# Reviewing a minibinder against a bacterial SRPBCC domain protein

The target was a bacterial SRPBCC domain-containing protein, and the sequence used may be only one of its domains.

Target sequence: MNEAVKDELLMNIDQTVEIKAAPEKVFEGLITHLCYMEGEPGKPGLKLKLERKPGGRWYRDLGNDSGHLWGFVQSIKPPTLLEIFGPMMISNPVATHLIVRLAPTPTGTKLVFKNEVFGPVPEEYKDEMKEGMGKGWRQMLDALKRELES

Starting minibinder, 76 residues: GLRVFVLQGDEFARVDADVVDDPAAGLLTFTFTTPLGDELTATVYREDFEGDNNEVVAIIEDPNDDPVAVYIKRVD

In silico complex, binder last:
């Protein structure tokens, strides 16, 4: 394996969470949270739309033919698989790969979340960018877990 | 201390932030200038830094512009 190429071309976020809810509920909640990310206290969050089919868009709709394409659904198999490819909110010429796998456990669901970034990202503070993006996804997954287990 | 990083478009940078602490509301408010010259404010809950949690992400939503992600990292 070429470790030097892998280190230069790939920012990799890889998280696992256990949720005490059925895979079907986790899958629906995941999509809900991918389509609304909480903002600052007392302010509106970030709204996105997801067309739930292969080739469906994941995007920010601002109306008036305006918006941001975050990606396309590459694979979807409810309740076990969602895979999306595209740059998300990043305006560097990058591609990101998001894959989420759900597996049933005796007490609920194991959710494995992987997000890879390929392409030119700003080199200064690259580690901080990776850590921050990872924290953003952790905040979302923790919110999903709290919602479903409450 | 706290370090603040901003993701806006194709920029990811550390910024100097003025911090206002409102213990009664349980909020911290950060004011900073982005590399593109925008003056922005991000507010987070103080309690989000409790325990082992050393970083908080806030999204600044603007329906007329790109969202801005603000990463606030506690360093010892």

The site combined a helical stretch of the target from Glu128 to Gln139, a strand carrying Arg60, and loops around Pro41, Leu46, Met89 and Tyr125. The binder met it mostly with its strands.

Every structure here was modelled, and every gain, loss or lack of change was a computed estimate, not a measurement. Each step applied one or more swaps to the template, the best design up to that point.

## L7W + I60R + D66Y + Y71I

The binder's Leu7 rested on target Met89, and its Tyr71 on Gly132. Its Ile60 only grazed Glu40, as Asp66 did Arg60, His68 and Ser91. The variant came out behind in the prediction.

Trp7 reached target Ile90, Met129 and Met133, Tyr66 hydrogen-bonded to Ser91, and Ile71 stayed on Gly132. The binder's Arg60 formed a salt bridge with Glu40 but sat near the like-charged Lys43. Backbone hydrogen bonds to target Ser91 and Arg60 disappeared, which may have outweighed the gains.

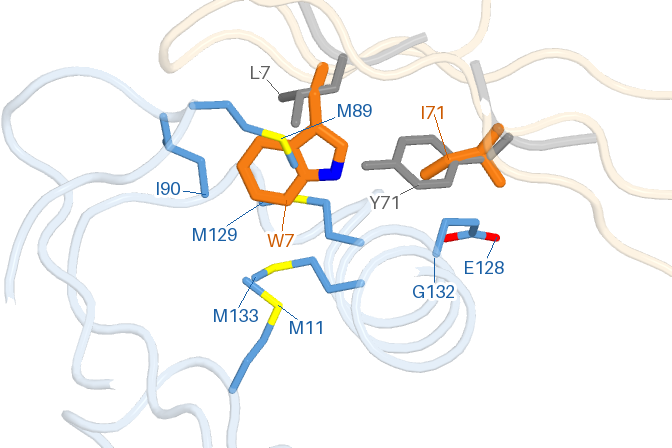
L7W and Y71I near target Met89, Ile90, Met129 and Gly132, with old side chains gray, new ones orange and target residues blue. Throughout, dashed lines are the polar contacts of just the one model drawn; some don't hold up in repeat predictions, and the text doesn't count them.

## F12L + P63D + A69V + Y71Q

Binder Phe12 lay against target Tyr125, Glu128 and Met129, while Pro63 brushed Arg60 and Leu62. Binder Ala69 sat on Met89 and Tyr71 on Gly132. The modelled interaction got much weaker.

Leu12 no longer reached Glu128 and Asp63 had no lasting contact, though Val69 and Gln71 kept their partners. Binder Leu7 also left Met89. Removing two aromatic rings plausibly loosened the fit, but no swap was isolated.

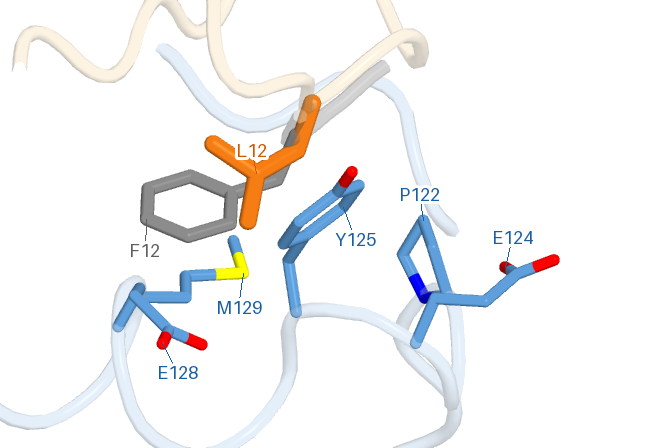
F12L beside target Tyr125, Glu128 and Met129.

## V57I + P67Y + K73Q

Binder Val57 lay along target Lys135, Gly136 and Gln139, Pro67 nestled against Leu46, Arg60 and Met89, and Lys73 made a salt bridge with Glu131. By the model, this variant was far less likely to bind.

It could not be placed reliably on the target. Crowding from tyrosine at a compact proline's position and loss of the lysine's charge were both possible causes.

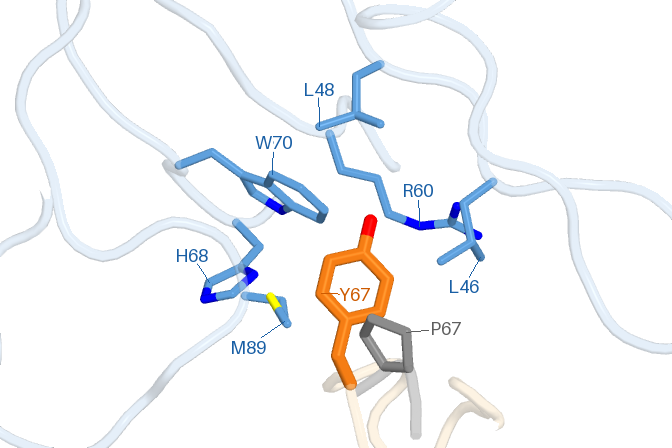
P67Y among target Leu46, Arg60 and Met89.

## L7F

Leu7, on the binder's first strand, touched target Met89. With phenylalanine there, the design was predicted to bind better and became the template.

Phe7 kept Met89 and added Ile90 and Met129. Methionine's flexible side chain fits well against aromatic rings, and this ring probably filled a hydrophobic patch that leucine only partly covered.

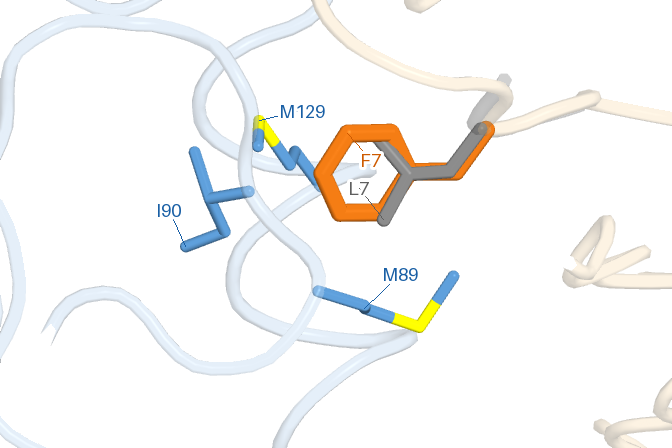
L7F with target Met89, Ile90 and Met129.

## E55V

Binder Glu55 leaned on target Lys135 and lay close to the like-charged Glu131. The swap came out far behind in the prediction.

Val55 contacted both residues, while binder Gly9 lost its backbone hydrogen bond to Ser91. Any relief of repulsion was evidently not enough, perhaps because a branched, nonpolar side chain hindered the hydration of these charged neighbours.

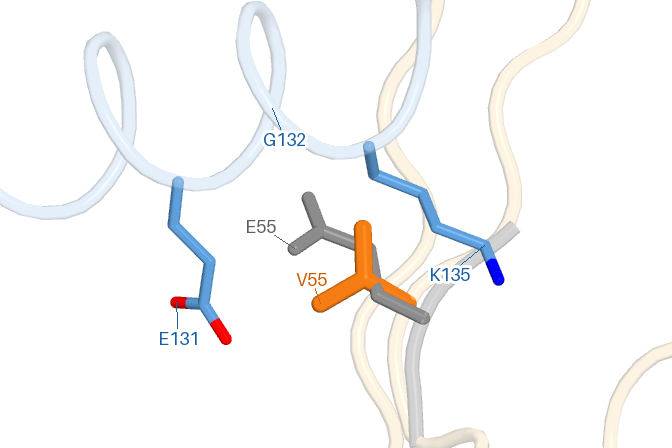
E55V next to target Glu131 and Lys135.

## K73L

Lys73, on the binder's last strand, formed a salt bridge with target Glu131. The leucine variant was predicted to bind much worse.

No dependable pose emerged. Leucine cannot pair with a carboxylate, so this lone swap suggested that the salt bridge helped position the binder on the helix.

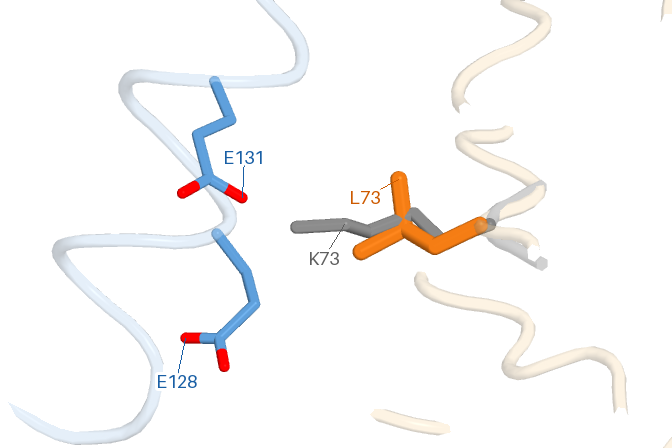
K73L, overlaid on the template's pose, near target Glu128 and Glu131.

## D10Y + F12L + I59K

Binder Asp10 touched target Ser91 and Asn92, Phe12 covered Tyr125, Glu128 and Met129, and Ile59 met Leu46. The model rated binding far less likely.

The binding arrangement became uncertain. A charge beside hydrophobic Leu46, a smaller residue at position 12 or a bulky one in the loop could each have contributed.

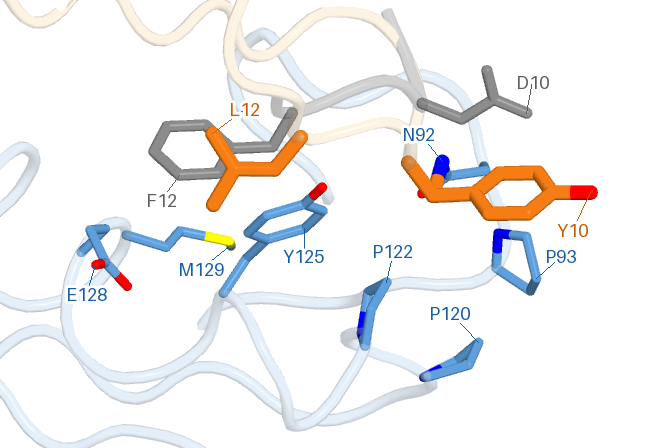
F12L and D10Y near target Asn92, Pro122, Tyr125 and Met129.

## F12Y

This swap added just a hydroxyl to binder Phe12, the ring against target Tyr125, Glu128 and Met129. The predicted interaction weakened sharply.

The model found no convincing placement. The hydroxyl may have lacked room or a hydrogen-bond partner. Together with the leucine variants, this hinted at a close fit for phenylalanine.

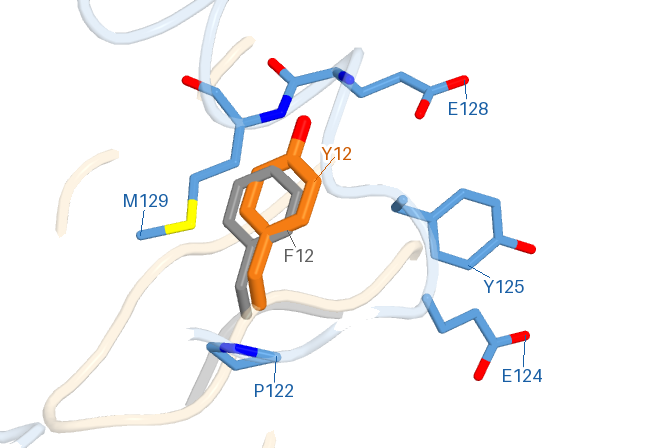
F12Y, overlaid on the template's pose, beside target Tyr125, Glu128 and Met129.

## Y71T

Binder Tyr71 lay over Gly132 in the target's helix. Threonine put the design far behind in the prediction.

Its pose was unresolved. Glycine leaves a shallow hollow on a helix that a broad ring can cover, and threonine was probably too small. Isoleucine and glutamine, also lacking a ring, had appeared in losing combinations.

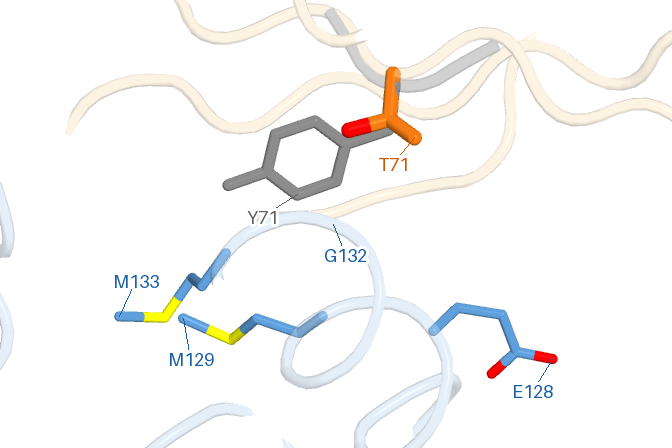
Y71T, overlaid on the template's pose, near target Met129, Gly132 and Met133.

## F5Y

Binder Phe5 rested against target Tyr125 and Glu128. With tyrosine, the design was predicted to bind far worse.

There was no trustworthy pose to explain why. As at position 12, the extra hydroxyl may have been hard to accommodate.

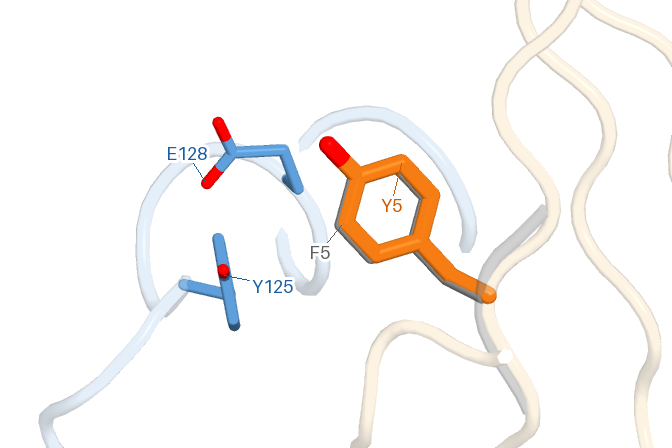
F5Y, overlaid on the template's pose, with target Tyr125 and Glu128.

## F7L + D10N + Y45R + N53D

Binder Phe7 covered target Met89, Ile90 and Met129, and Asp10 touched Ser91 and Asn92. Binder Tyr45 sat on Pro41, and Asn53 hydrogen-bonded to Lys135. The modelled interaction got weaker.

Asp53 gained a salt bridge with Lys135 and Arg45 stayed on Pro41, but Leu7 and Asn10 made only glancing contacts. Backbone hydrogen bonds to target Arg60 were lost too. Undoing L7F probably contributed, given its benefit alone.

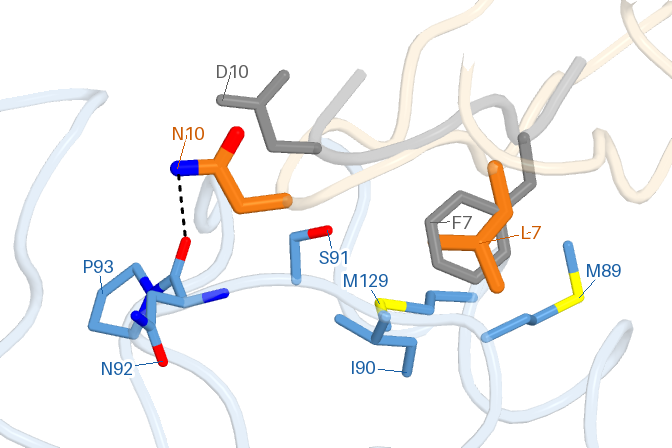
D10N and F7L beside target Met89, Ile90, Ser91, Asn92 and Met129.

## L36R + T41S + I59F + E61F

Binder Leu36 had no regular target contact, and Thr41 skimmed Glu40 and Lys43. On the binder's sixth strand, Ile59 touched target Leu46 and Glu61 formed a salt bridge with Arg60. The variant came out far ahead in the prediction and took over as the template.

Phe59 spread across target Met37, Leu46 and Met89 and made a backbone hydrogen bond with Glu38. Phe61 covered Gly45, Leu46 and Arg60, while binder Asp65 now supplied the salt bridge to Arg60. Arg36 and Ser41 had little or no contact. The two rings seemed the likeliest source of the gain, burying nonpolar surface around Leu46.

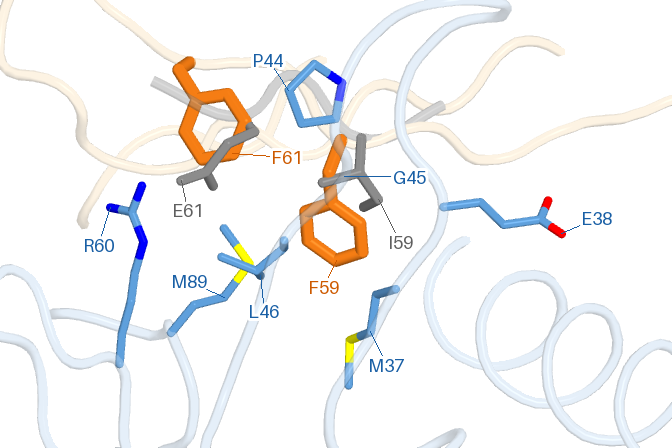
I59F and E61F against target Met37, Gly45, Leu46, Arg60 and Met89.

## F61E

This step returned binder Phe61, which lay on target Gly45, Leu46 and Arg60, to glutamate. By the model, binding became much less likely.

Glu61 regained its salt bridge and still touched Leu46, but lost Gly45. Elsewhere, binder Leu27 left Pro41 and Val57 left Gly132. The reversal isolated Phe61 as important in this template, suggesting that covering the patch was worth more than another charge pair with Arg60.

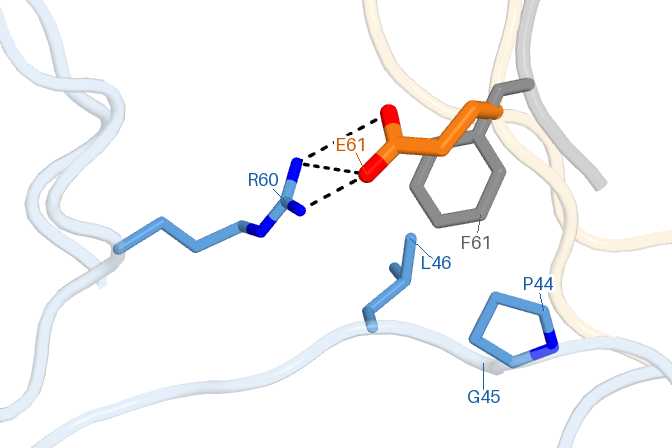
F61E beside target Gly45, Leu46 and Arg60.

## A42V + Y45R + F59M + F61V

Binder Ala42 grazed target Glu40, and Tyr45 rested on Pro41. Binder Phe59 spanned Met37, Leu46 and Met89, with Phe61 on Gly45, Leu46 and Arg60. This combination was predicted to bind worse.

Val42 settled against Glu40, Arg45 kept Pro41, and Met59 preserved the ring's contacts. Val61, however, hardly reached Leu46 or Arg60. That fitted a need for a broad side chain at position 61, though the other swaps may have mattered.

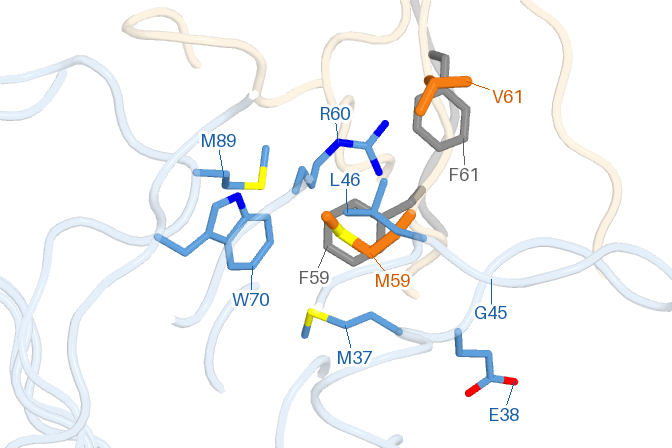
F59M and F61V near target Met37, Leu46, Arg60 and Met89.

## E11T + D48N + E55S

Binder Glu11 lightly touched target Pro122, Asp48 had no persistent partner, and Glu55 lay against Lys135. The modelled interaction got stronger, and this design became the template.

Thr11 and Asn48 remained peripheral, and Ser55 just brushed Lys135 and Gln139. Binder Tyr71 gained a hydrogen bond to target Glu131. Shedding three negative charges may have suited this glutamate-rich site, and serine, unlike valine, left position 55 small and polar. No single swap could be credited.

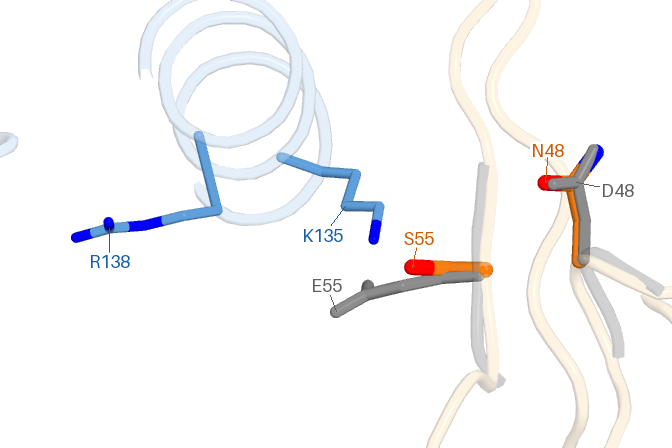
E55S and D48N, shown with target Lys135 and Arg138.

## V57N + I60R + Y71D

Binder Val57 lay on target Gly132, Lys135 and Gly136, and Ile60 on Glu40. Binder Tyr71 covered Glu131, Gly132 and Lys135, hydrogen-bonding to Glu131. The variant fell far behind in the prediction.

The model could not settle on a pose. Polar replacements probably stripped the cover from the helix's glycines, and Asp71 may have repelled Glu131.

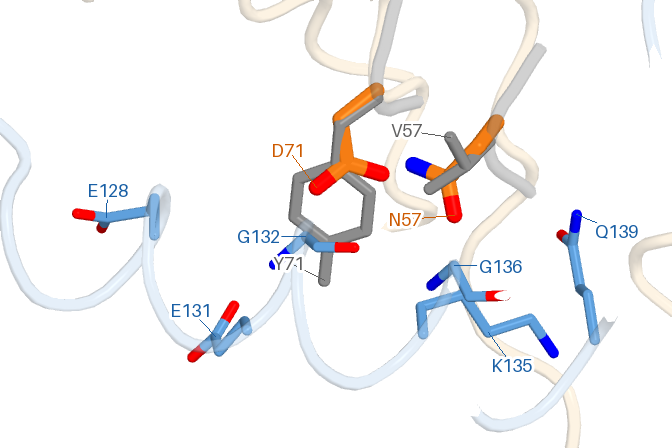
V57N and Y71D, overlaid on the template's pose, along target Glu131, Gly132, Lys135 and Gly136.

## S55I

Binder Ser55 made only faint contact with target Lys135 and Gln139. Isoleucine was predicted to make binding much worse.

Ile55 pressed on Glu131 and Lys135, while binder Tyr71 lost its hold on Glu131 and Phe7 left Met89. As with valine, a branched hydrophobe here seemed to gain local contact at the expense of better interactions elsewhere.

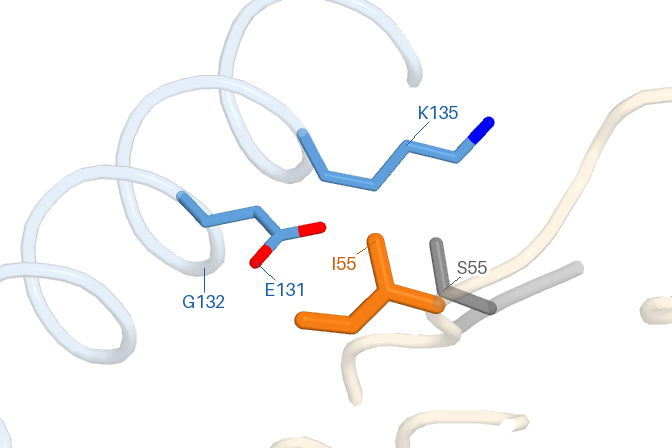
S55I next to target Glu131 and Lys135.

## The final design

The best design carried L7F + E11T + L36R + T41S + D48N + E55S + I59F + E61F. It was predicted to bind far better than the start, with a confidently modelled interface.

Final sequence: GLRVFVFQGDTFARVDADVVDDPAAGLLTFTFTTPRGDELSATVYRENFEGDNNSVVAFIFDPNDDPVAVYIKRVD

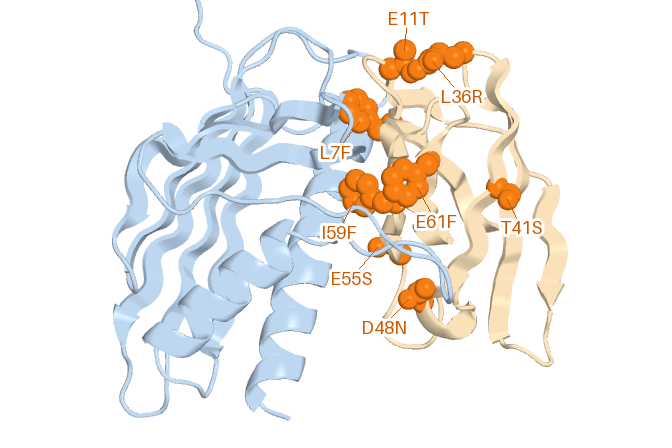
The final complex, with the target pale blue, the binder pale orange and side chains that differ from the start as orange spheres.

## What the target wants

The predictions favored aromatic rings on the target's nonpolar patches. Single swaps supported binder Phe7 against Met89, Ile90 and Met129, Phe61 over Gly45, Leu46 and Arg60, and Tyr71 over Gly132. They also favored phenylalanine over tyrosine at binder positions 5 and 12, beside target Tyr125. Binder Phe59 bridged Met37, Leu46 and Met89, but was never tested alone, and methionine made the same contacts.

Among polar contacts, the model favored keeping binder Lys73 paired with target Glu131. The final interface also included binder Asp65 paired with Arg60, compact Val57 and Pro67, and backbone hydrogen bonds to target Glu38, Glu40, Ser91 and Gln139. Binder position 55 did best with small, polar serine, though that arrived with other swaps.

The predictions argued against valine or isoleucine at binder position 55, added hydroxyls at 5 and 12, and giving up the rings at 7, 61 or 71 or the charge at 73. New salt bridges did not rescue designs that lost ring packing or backbone hydrogen bonds.